The target was a DUF1257 domain-containing protein from Lactobacillaceae, with this sequence: MTTIASYEEIKKNYNQLVSEKYQLPDILKNDGQILVLDSDPIKITMDLQNGQVQSIQIHSSKDGDHAWDEVFEGFEQGMGWSSMNFYNAYRSAVTEHQTTVGKAHGIQAIHESPTANDLTVTISRI

The starting binder was an 81-residue helical minibinder: EEIDLEDVDVDEDIELFLADGELGEDVRERIEEERDEFRRYFLEELRDYARRRPLTARSIRFLFIRAARRLQRDYERRRRR

This is the structural model for those sequences.
Amino acid sequence: MTTIASYEEIKKNYNQLVSEKYQLPDILKNDGQILVLDSDPIKITMDLQNGQVQSIQIHSSKDGDHAWDEVFEGFEQGMGWSSMNFYNAYRSAVTEHQTTVGKAHGIQAIHESPTANDLTVTISRI
Amino acid sequence: EEIDLEDVDVDEDIELFLADGELGEDVRERIEEERDEFRRYFLEELRDYARRRPLTARSIRFLFIRAARRLQRDYERRRRR
């Protein structure tokens, strides 16, 4: 499994760009699946190994909400992942309710939206 | 690091980012077909962002992509008459 980046690097870059409500906290654990944000309508879970993030899972319970745009764009801008590929996958997932995949910058984002107001995006390094 | 808005060559950056293979052919063609409208969106994004945060190479690229998303949404809206 390929590492995305350290939690500290992600937190530093991302937190500069999002409102306090959606910022990532200091955490004590260096391993395991950790719920790092639970601020309606957004939940973020990260899989860590020795402080290194293996995957980022972002869930939104509200389609079209600005919280999704702020959070996802925060990762894109913070980590340098901006790409139309992610937007195209997002649009297809939320309109067609089929699993879609966007790839760019060595990053894969799997989008799953089985129903309205239920979007999960799982980010990992390719 | 920090780039002043007045030092951004918008047309040069558009050509640079259009050469980026990760846009996709359909997006690139749409930007070229509506170049003036896209340029306006991109400049608006740059100006609005610069009022609140310093510009960097990373943020300029992000704003280019955001402008491309706006153009795509407008295209889709026009097709749904």

The site comprised a target helix bearing Asp69, Glu73, Glu76 and Gln77, a loop through Gly80, Ser82 and Ser83, and a further helix presenting Met84, Tyr87 and Arg91. Leu17, Ala104 and His105 lay alongside.

All structures were predicted by computer, and all outcomes were calculated from their interfaces rather than measured. Each mutant was made from, and compared with, the best design so far, called the template. Replacements always refer to the binder.

## Mutant 1

Arg53Gln/Arg58Lys/Arg61Glu replaced three arginines that hydrogen-bonded to the target backbone at Leu17, Gly78 and Ser82, respectively. Arg61 also bonded to target His105. The model suggested that the combination hindered recognition. Gln53 and Glu61 found no steady partner, and Lys58 only grazed target Gly80. The lost hydrogen bonds probably outweighed a new salt bridge from binder Arg73 to target Asp69.

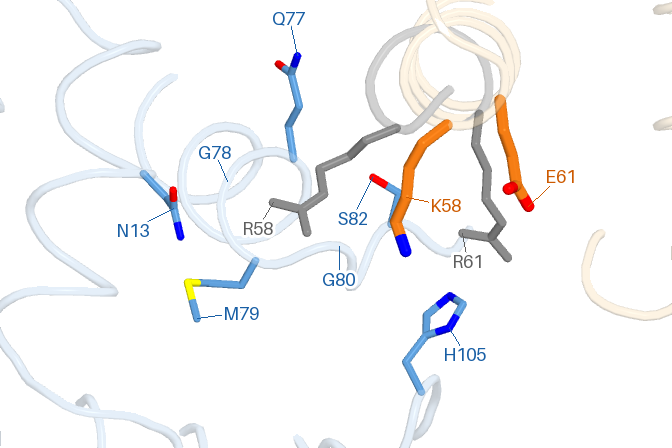
Arg58Lys and Arg61Glu, with old side chains in gray and new in orange, near target Gly78, Gly80, Ser82 and His105 in blue. Here and below, any dashes link polar atoms that lie close in one sampled model; the text goes by what most predictions agree on, which may be fewer bonds.

## Mutant 2

Phe62Ile/Arg69Thr/Arg73Leu altered the binder's fourth helix. Phe62 had rested against target Glu73, Gln77 and Ser82, Arg69 had formed salt bridges with target Glu73 and Glu76, and Arg73 had brushed target Tyr87. The replacements were predicted to weaken binding greatly. No reliable complex emerged, perhaps because aromatic packing and charge pairing were removed together.

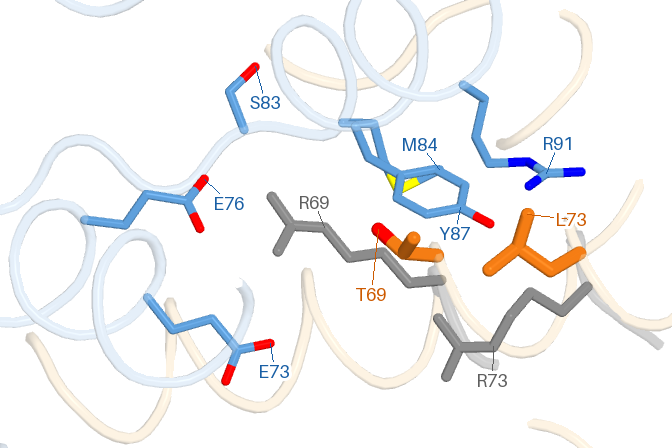
Arg69Thr and Arg73Leu, laid onto the template's pose, near target Glu73, Glu76 and Tyr87.

## Mutant 3

Arg69Met changed one of those positions alone. Besides its salt bridges, Arg69 had bonded to the target backbone at Ser83 and lain against Met84 and Tyr87. With methionine, the binder was expected to bind far less tightly, and it could not be placed with confidence. Methionine is long but uncharged and donates no side-chain hydrogen bond, so arginine's guanidinium group appeared to be the crucial part.

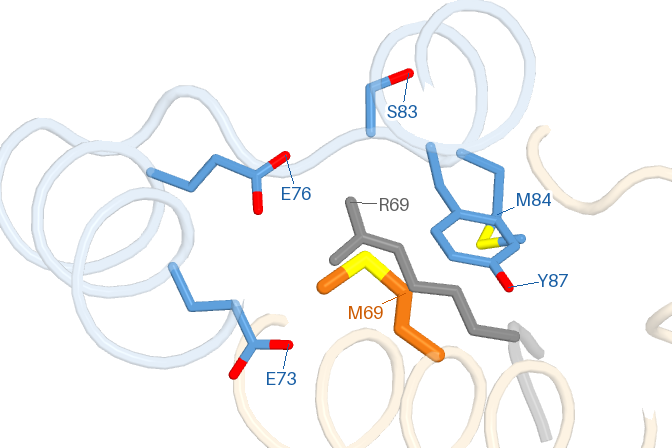
Arg69Met among target Glu73, Glu76, Ser83, Met84 and Tyr87.

## Mutant 4

Arg53Ile replaced a loop residue that leaned on target Leu17 and bonded to its backbone. This form performed on a par with the template in the model and was not retained. Isoleucine kept the Leu17 contact without the hydrogen bond, suggesting that nonpolar packing sufficed here, although contacts were also gained and lost elsewhere.

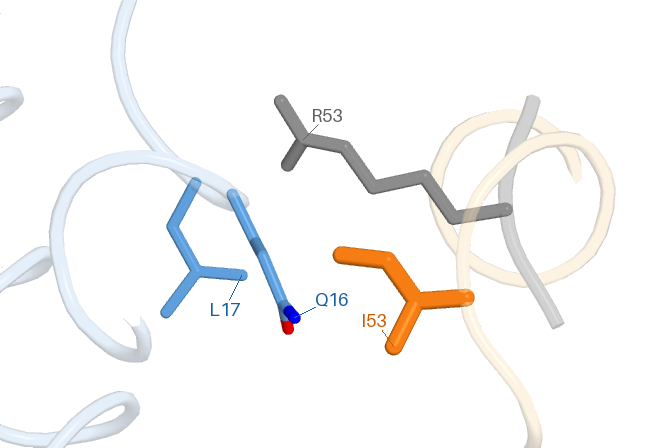
Arg53Ile beside target Gln16 and Leu17.

## Mutant 5

Arg53Pro changed the same neighbour of target Leu17. It made the design a poorer predicted binder, with no well-defined bound arrangement. Proline restricts the backbone and lacks an amide hydrogen, so it may have distorted the loop leading into the fourth helix.

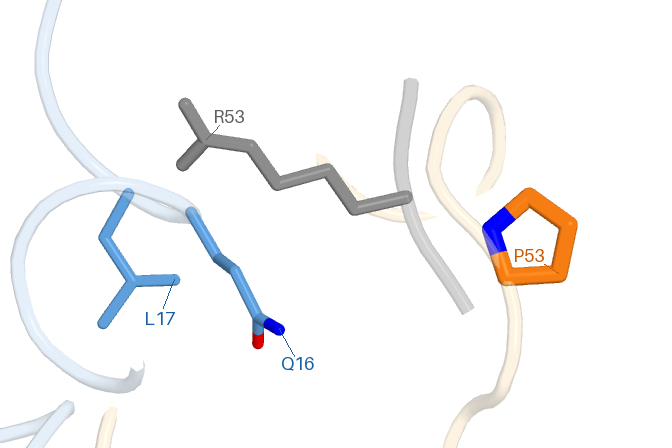
Arg53Pro beside target Gln16 and Leu17.

## Mutant 6

Glu22Asp/Tyr41Lys/Arg61Lys spanned a loop and two helices. Glu22, in the loop, had touched target Ala104 and bonded to His105. Tyr41 had no steady target contact, and Arg61 had bonded to target Ser82 and His105. When these replacements were introduced, predicted binding improved greatly, and the mutant became the template.

Asp22 hydrogen-bonded to target Ser83 and His105, and its backbone paired with that of target Met84. Lys41 made no steady contact, Lys61 scarcely reached the target, and binder Arg73 gained a salt bridge to target Asp69. The shorter acid plausibly let the loop approach closely enough for backbone pairing, though the gain could not be assigned to one replacement.

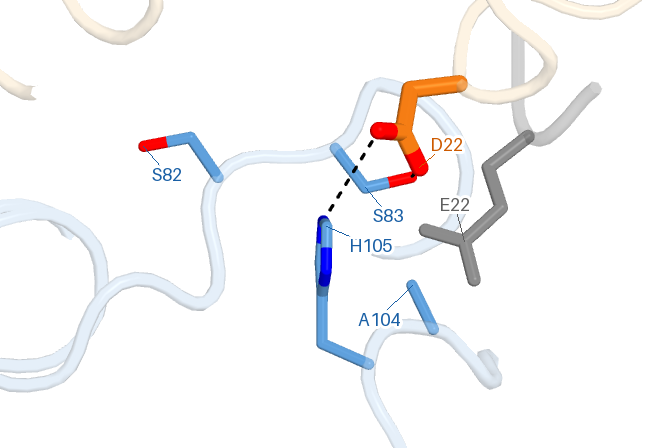
Glu22Asp near target Ser82, Ser83, Ala104 and His105.

## Mutant 7

Asp22Glu/Val27Ile/Arg58Met altered that aspartate, a valine resting on target Met84, and the arginine contacting target Gly78 and Gly80. Modelling suggested severely hindered recognition and gave no dependable complex. The longer acid may have disrupted the loop's bonds, but added bulk at 27 or the loss of arginine's hydrogen bond could also have contributed.

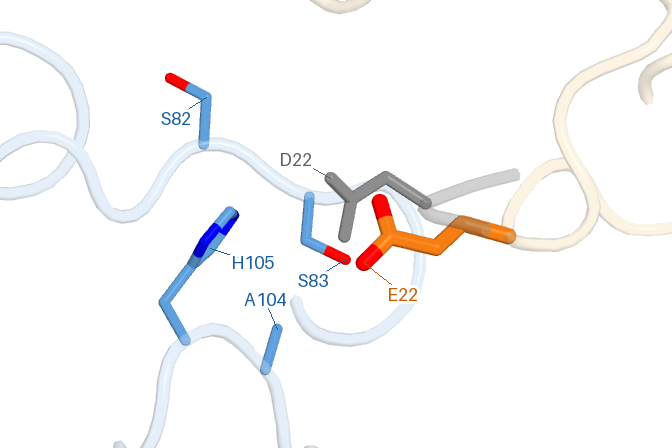
Asp22Glu near target Ser82, Ser83, Ala104 and His105.

## Mutant 8

Asp26Leu/Asp36Glu/Ile65Tyr changed two acids without steady target partners and an isoleucine lying across target Ser82, Ser83 and Met84. Together they sharply weakened computed binding, leaving the binder's placement uncertain. A tyrosine too large for the isoleucine's space was a likely cause, but it was not tested alone.

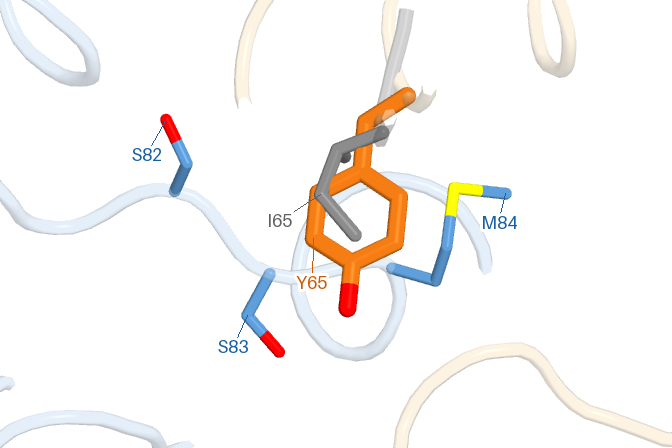
Ile65Tyr beside target Ser82, Ser83 and Met84.

## Mutant 9

Phe62Leu/Arg66Leu/Arg80Gln replaced the ring against target Glu73 and Gln77, an arginine salt-bridged to that same Glu73, and an arginine with no steady contact. With these changes, the binder was expected to bind much less tightly. It shifted, bringing Leu62 onto target Gly80 and Ser82, while Asp22 lost its bonds to target Ser83 and Met84. Leu66 still touched target Glu73, but the salt bridge passed to binder Arg70. The original side chains may have held the binder in register.

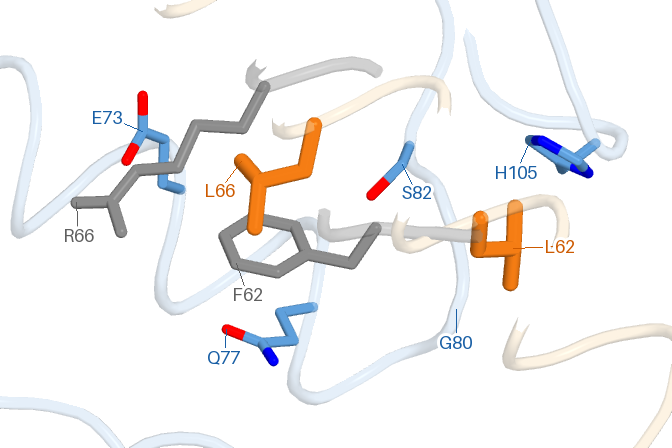
Phe62Leu and Arg66Leu near target Glu73, Gln77, Gly80 and Ser82.

## Mutant 10

Arg80Gln alone changed a residue near the binder's end that had no steady partner in the template. Its computed performance about matched the template's, and it was not kept. Gln80 likewise made no lasting contact, which pointed to one or both leucines as the cause of the previous loss.

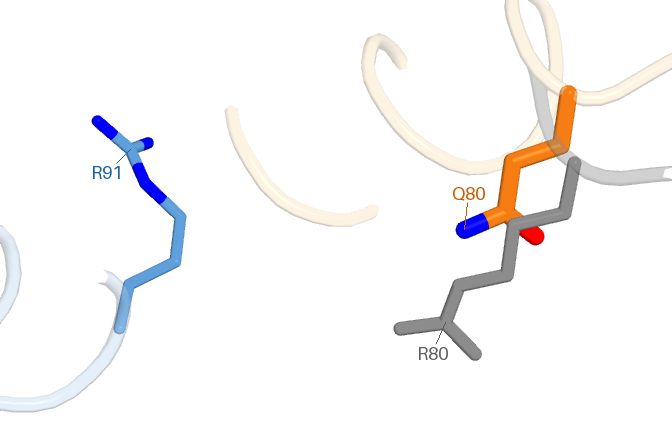
Arg80Gln near target Arg91.

## Mutant 11

Leu23Tyr/Ala68Gln/Glu76Phe enlarged two residues touching target Met84 and replaced a glutamate that hydrogen-bonded to target Tyr87 and paired with Arg91. The set made the design a far worse predicted binder, without a trustworthy bound structure. Crowding around target Met84 and loss of the salt bridge were both plausible causes.

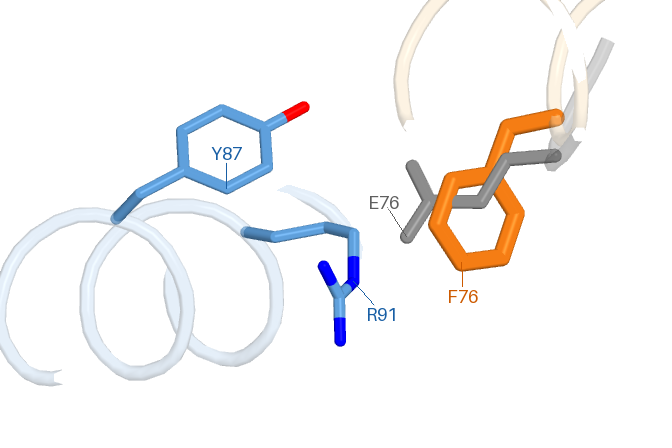
Binder Glu76Phe near target Tyr87 and Arg91.

## Mutant 12

Ala68Ile enlarged a single fourth-helix residue in contact with target Met84. When it entered the template, modelled binding declined steeply. Ile68 still touched the methionine, but Asp22 lost its bonds to target Met84 and His105. The branched side chain probably propped the surfaces apart, disturbing a loop distant in sequence.

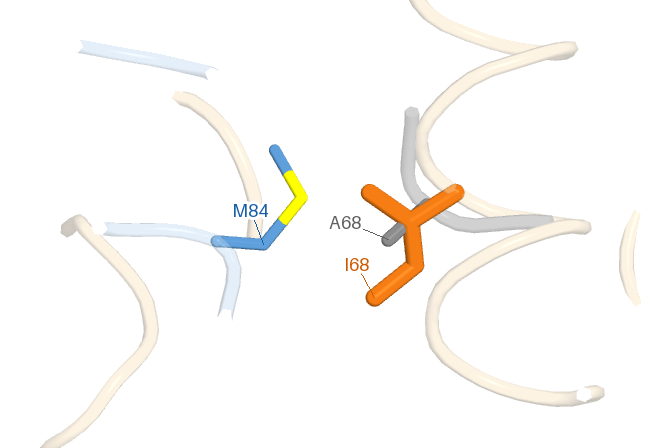
Ala68Ile beside target Met84.

## Mutant 13

Val27Leu/Lys41Tyr/Ile65Tyr changed the valine on target Met84, a lysine without steady contact, and the isoleucine spanning target Ser82 to Met84. The model indicated much poorer recognition. Leu27 and Tyr65 kept their predecessors' partners, yet Asp22 lost its bonds to target Ser83, Met84 and His105. Extra bulk around the methionine again seemed to displace the binder's loop.

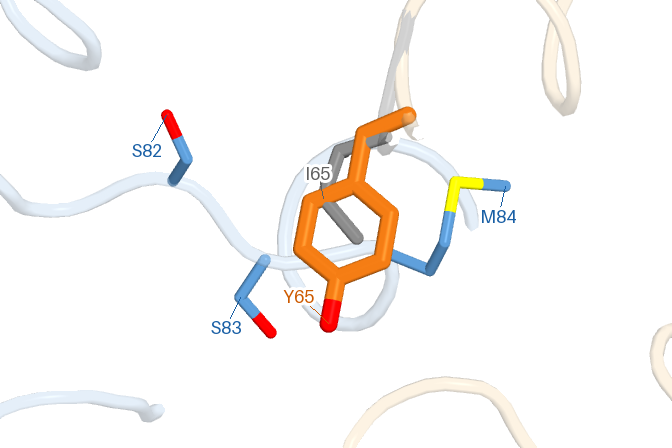
Ile65Tyr with target Ser82, Ser83 and Met84.

## Mutant 14

Asp22Leu put a nonpolar side chain of similar shape in place of the acid bonded to target Ser83, Met84 and His105. It greatly weakened predicted binding, and no convincing complex was found. Leucine's side chain cannot accept hydrogen bonds, so shape alone was apparently insufficient.

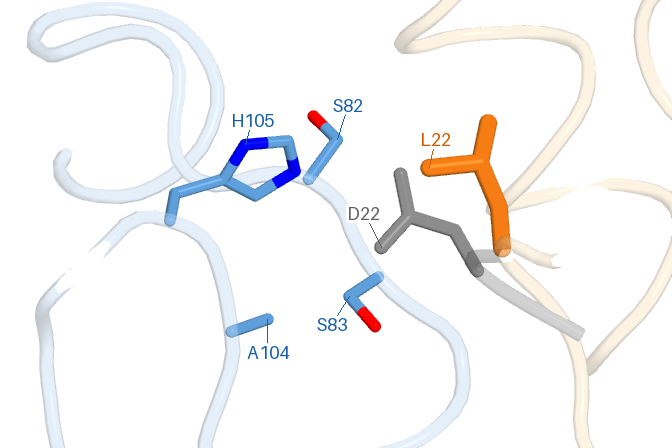
Asp22Leu, laid onto the template's pose, near target Ser83 and His105.

## Mutant 15

Val27Ala trimmed the second-helix residue resting on target Met84. With alanine, the binder was expected to bind more tightly, and this mutant became the template. Ala27 still touched the methionine, so the contacts did not readily explain the gain. A smaller side chain may have eased the fit, consistent with the losses in mutants that included isoleucine or leucine here.

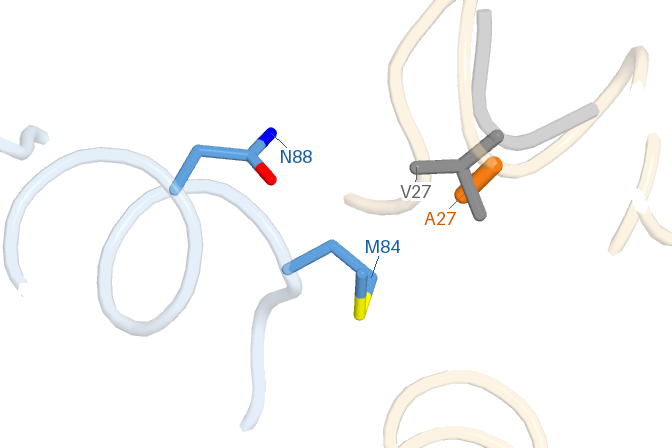
Val27Ala near target Met84 and Asn88.

## Mutant 16

Asp22Thr replaced the loop residue that now lay against target Ser83 and His105, bonding to both and to the Met84 backbone. This form performed far worse than the template in the prediction. Thr22 only skimmed target Ser83, Met84 and Asn85. A neutral hydroxyl on a branched side chain probably could not reproduce the carboxylate's reach and bonding.

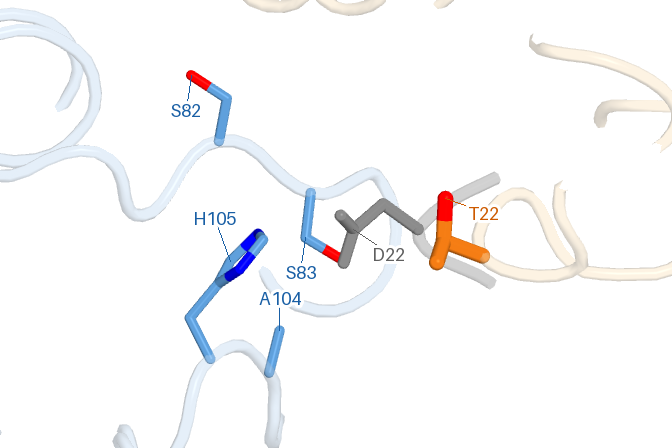
Asp22Thr near target Ser82, Ser83, Ala104 and His105.

## What the target favored

The best design was mutant 15, which carried Glu22Asp/Val27Ala/Tyr41Lys/Arg61Lys and was predicted to bind far better than the starting binder: EEIDLEDVDVDEDIELFLADGDLGEDARERIEEERDEFRRKFLEELRDYARRRPLTARSIKFLFIRAARRLQRDYERRRRR

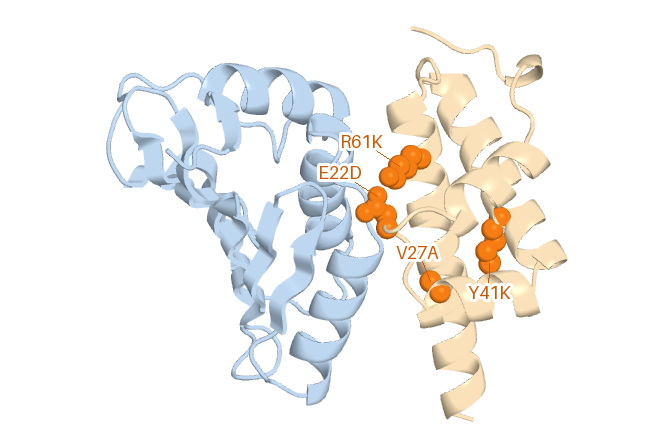
The final complex, with the target pale blue, the binder pale orange, and side chains differing from the start as orange spheres.

The predictions favored aspartate at binder position 22, bonding to target Ser83 and His105 while its backbone paired with Met84, and arginine at binder position 69, bridging target Glu73 and Glu76. Around target Met84 they favored a close nonpolar fit from binder Ala27, Ile65 and Ala68. Binder Phe62 and Arg66 appeared to suit the target's acidic helix, Arg58 its backbone at Gly78, and binder Glu76 its Arg91, though these, like Ile65, were changed only in combinations. Binder position 53 tolerated isoleucine, and position 80 glutamine.

The predictions disfavored proline at 53, loss of the charged groups at 22 or 69, and added bulk around target Met84, where a larger side chain could keep its own contact while the loop's hydrogen bonds were lost.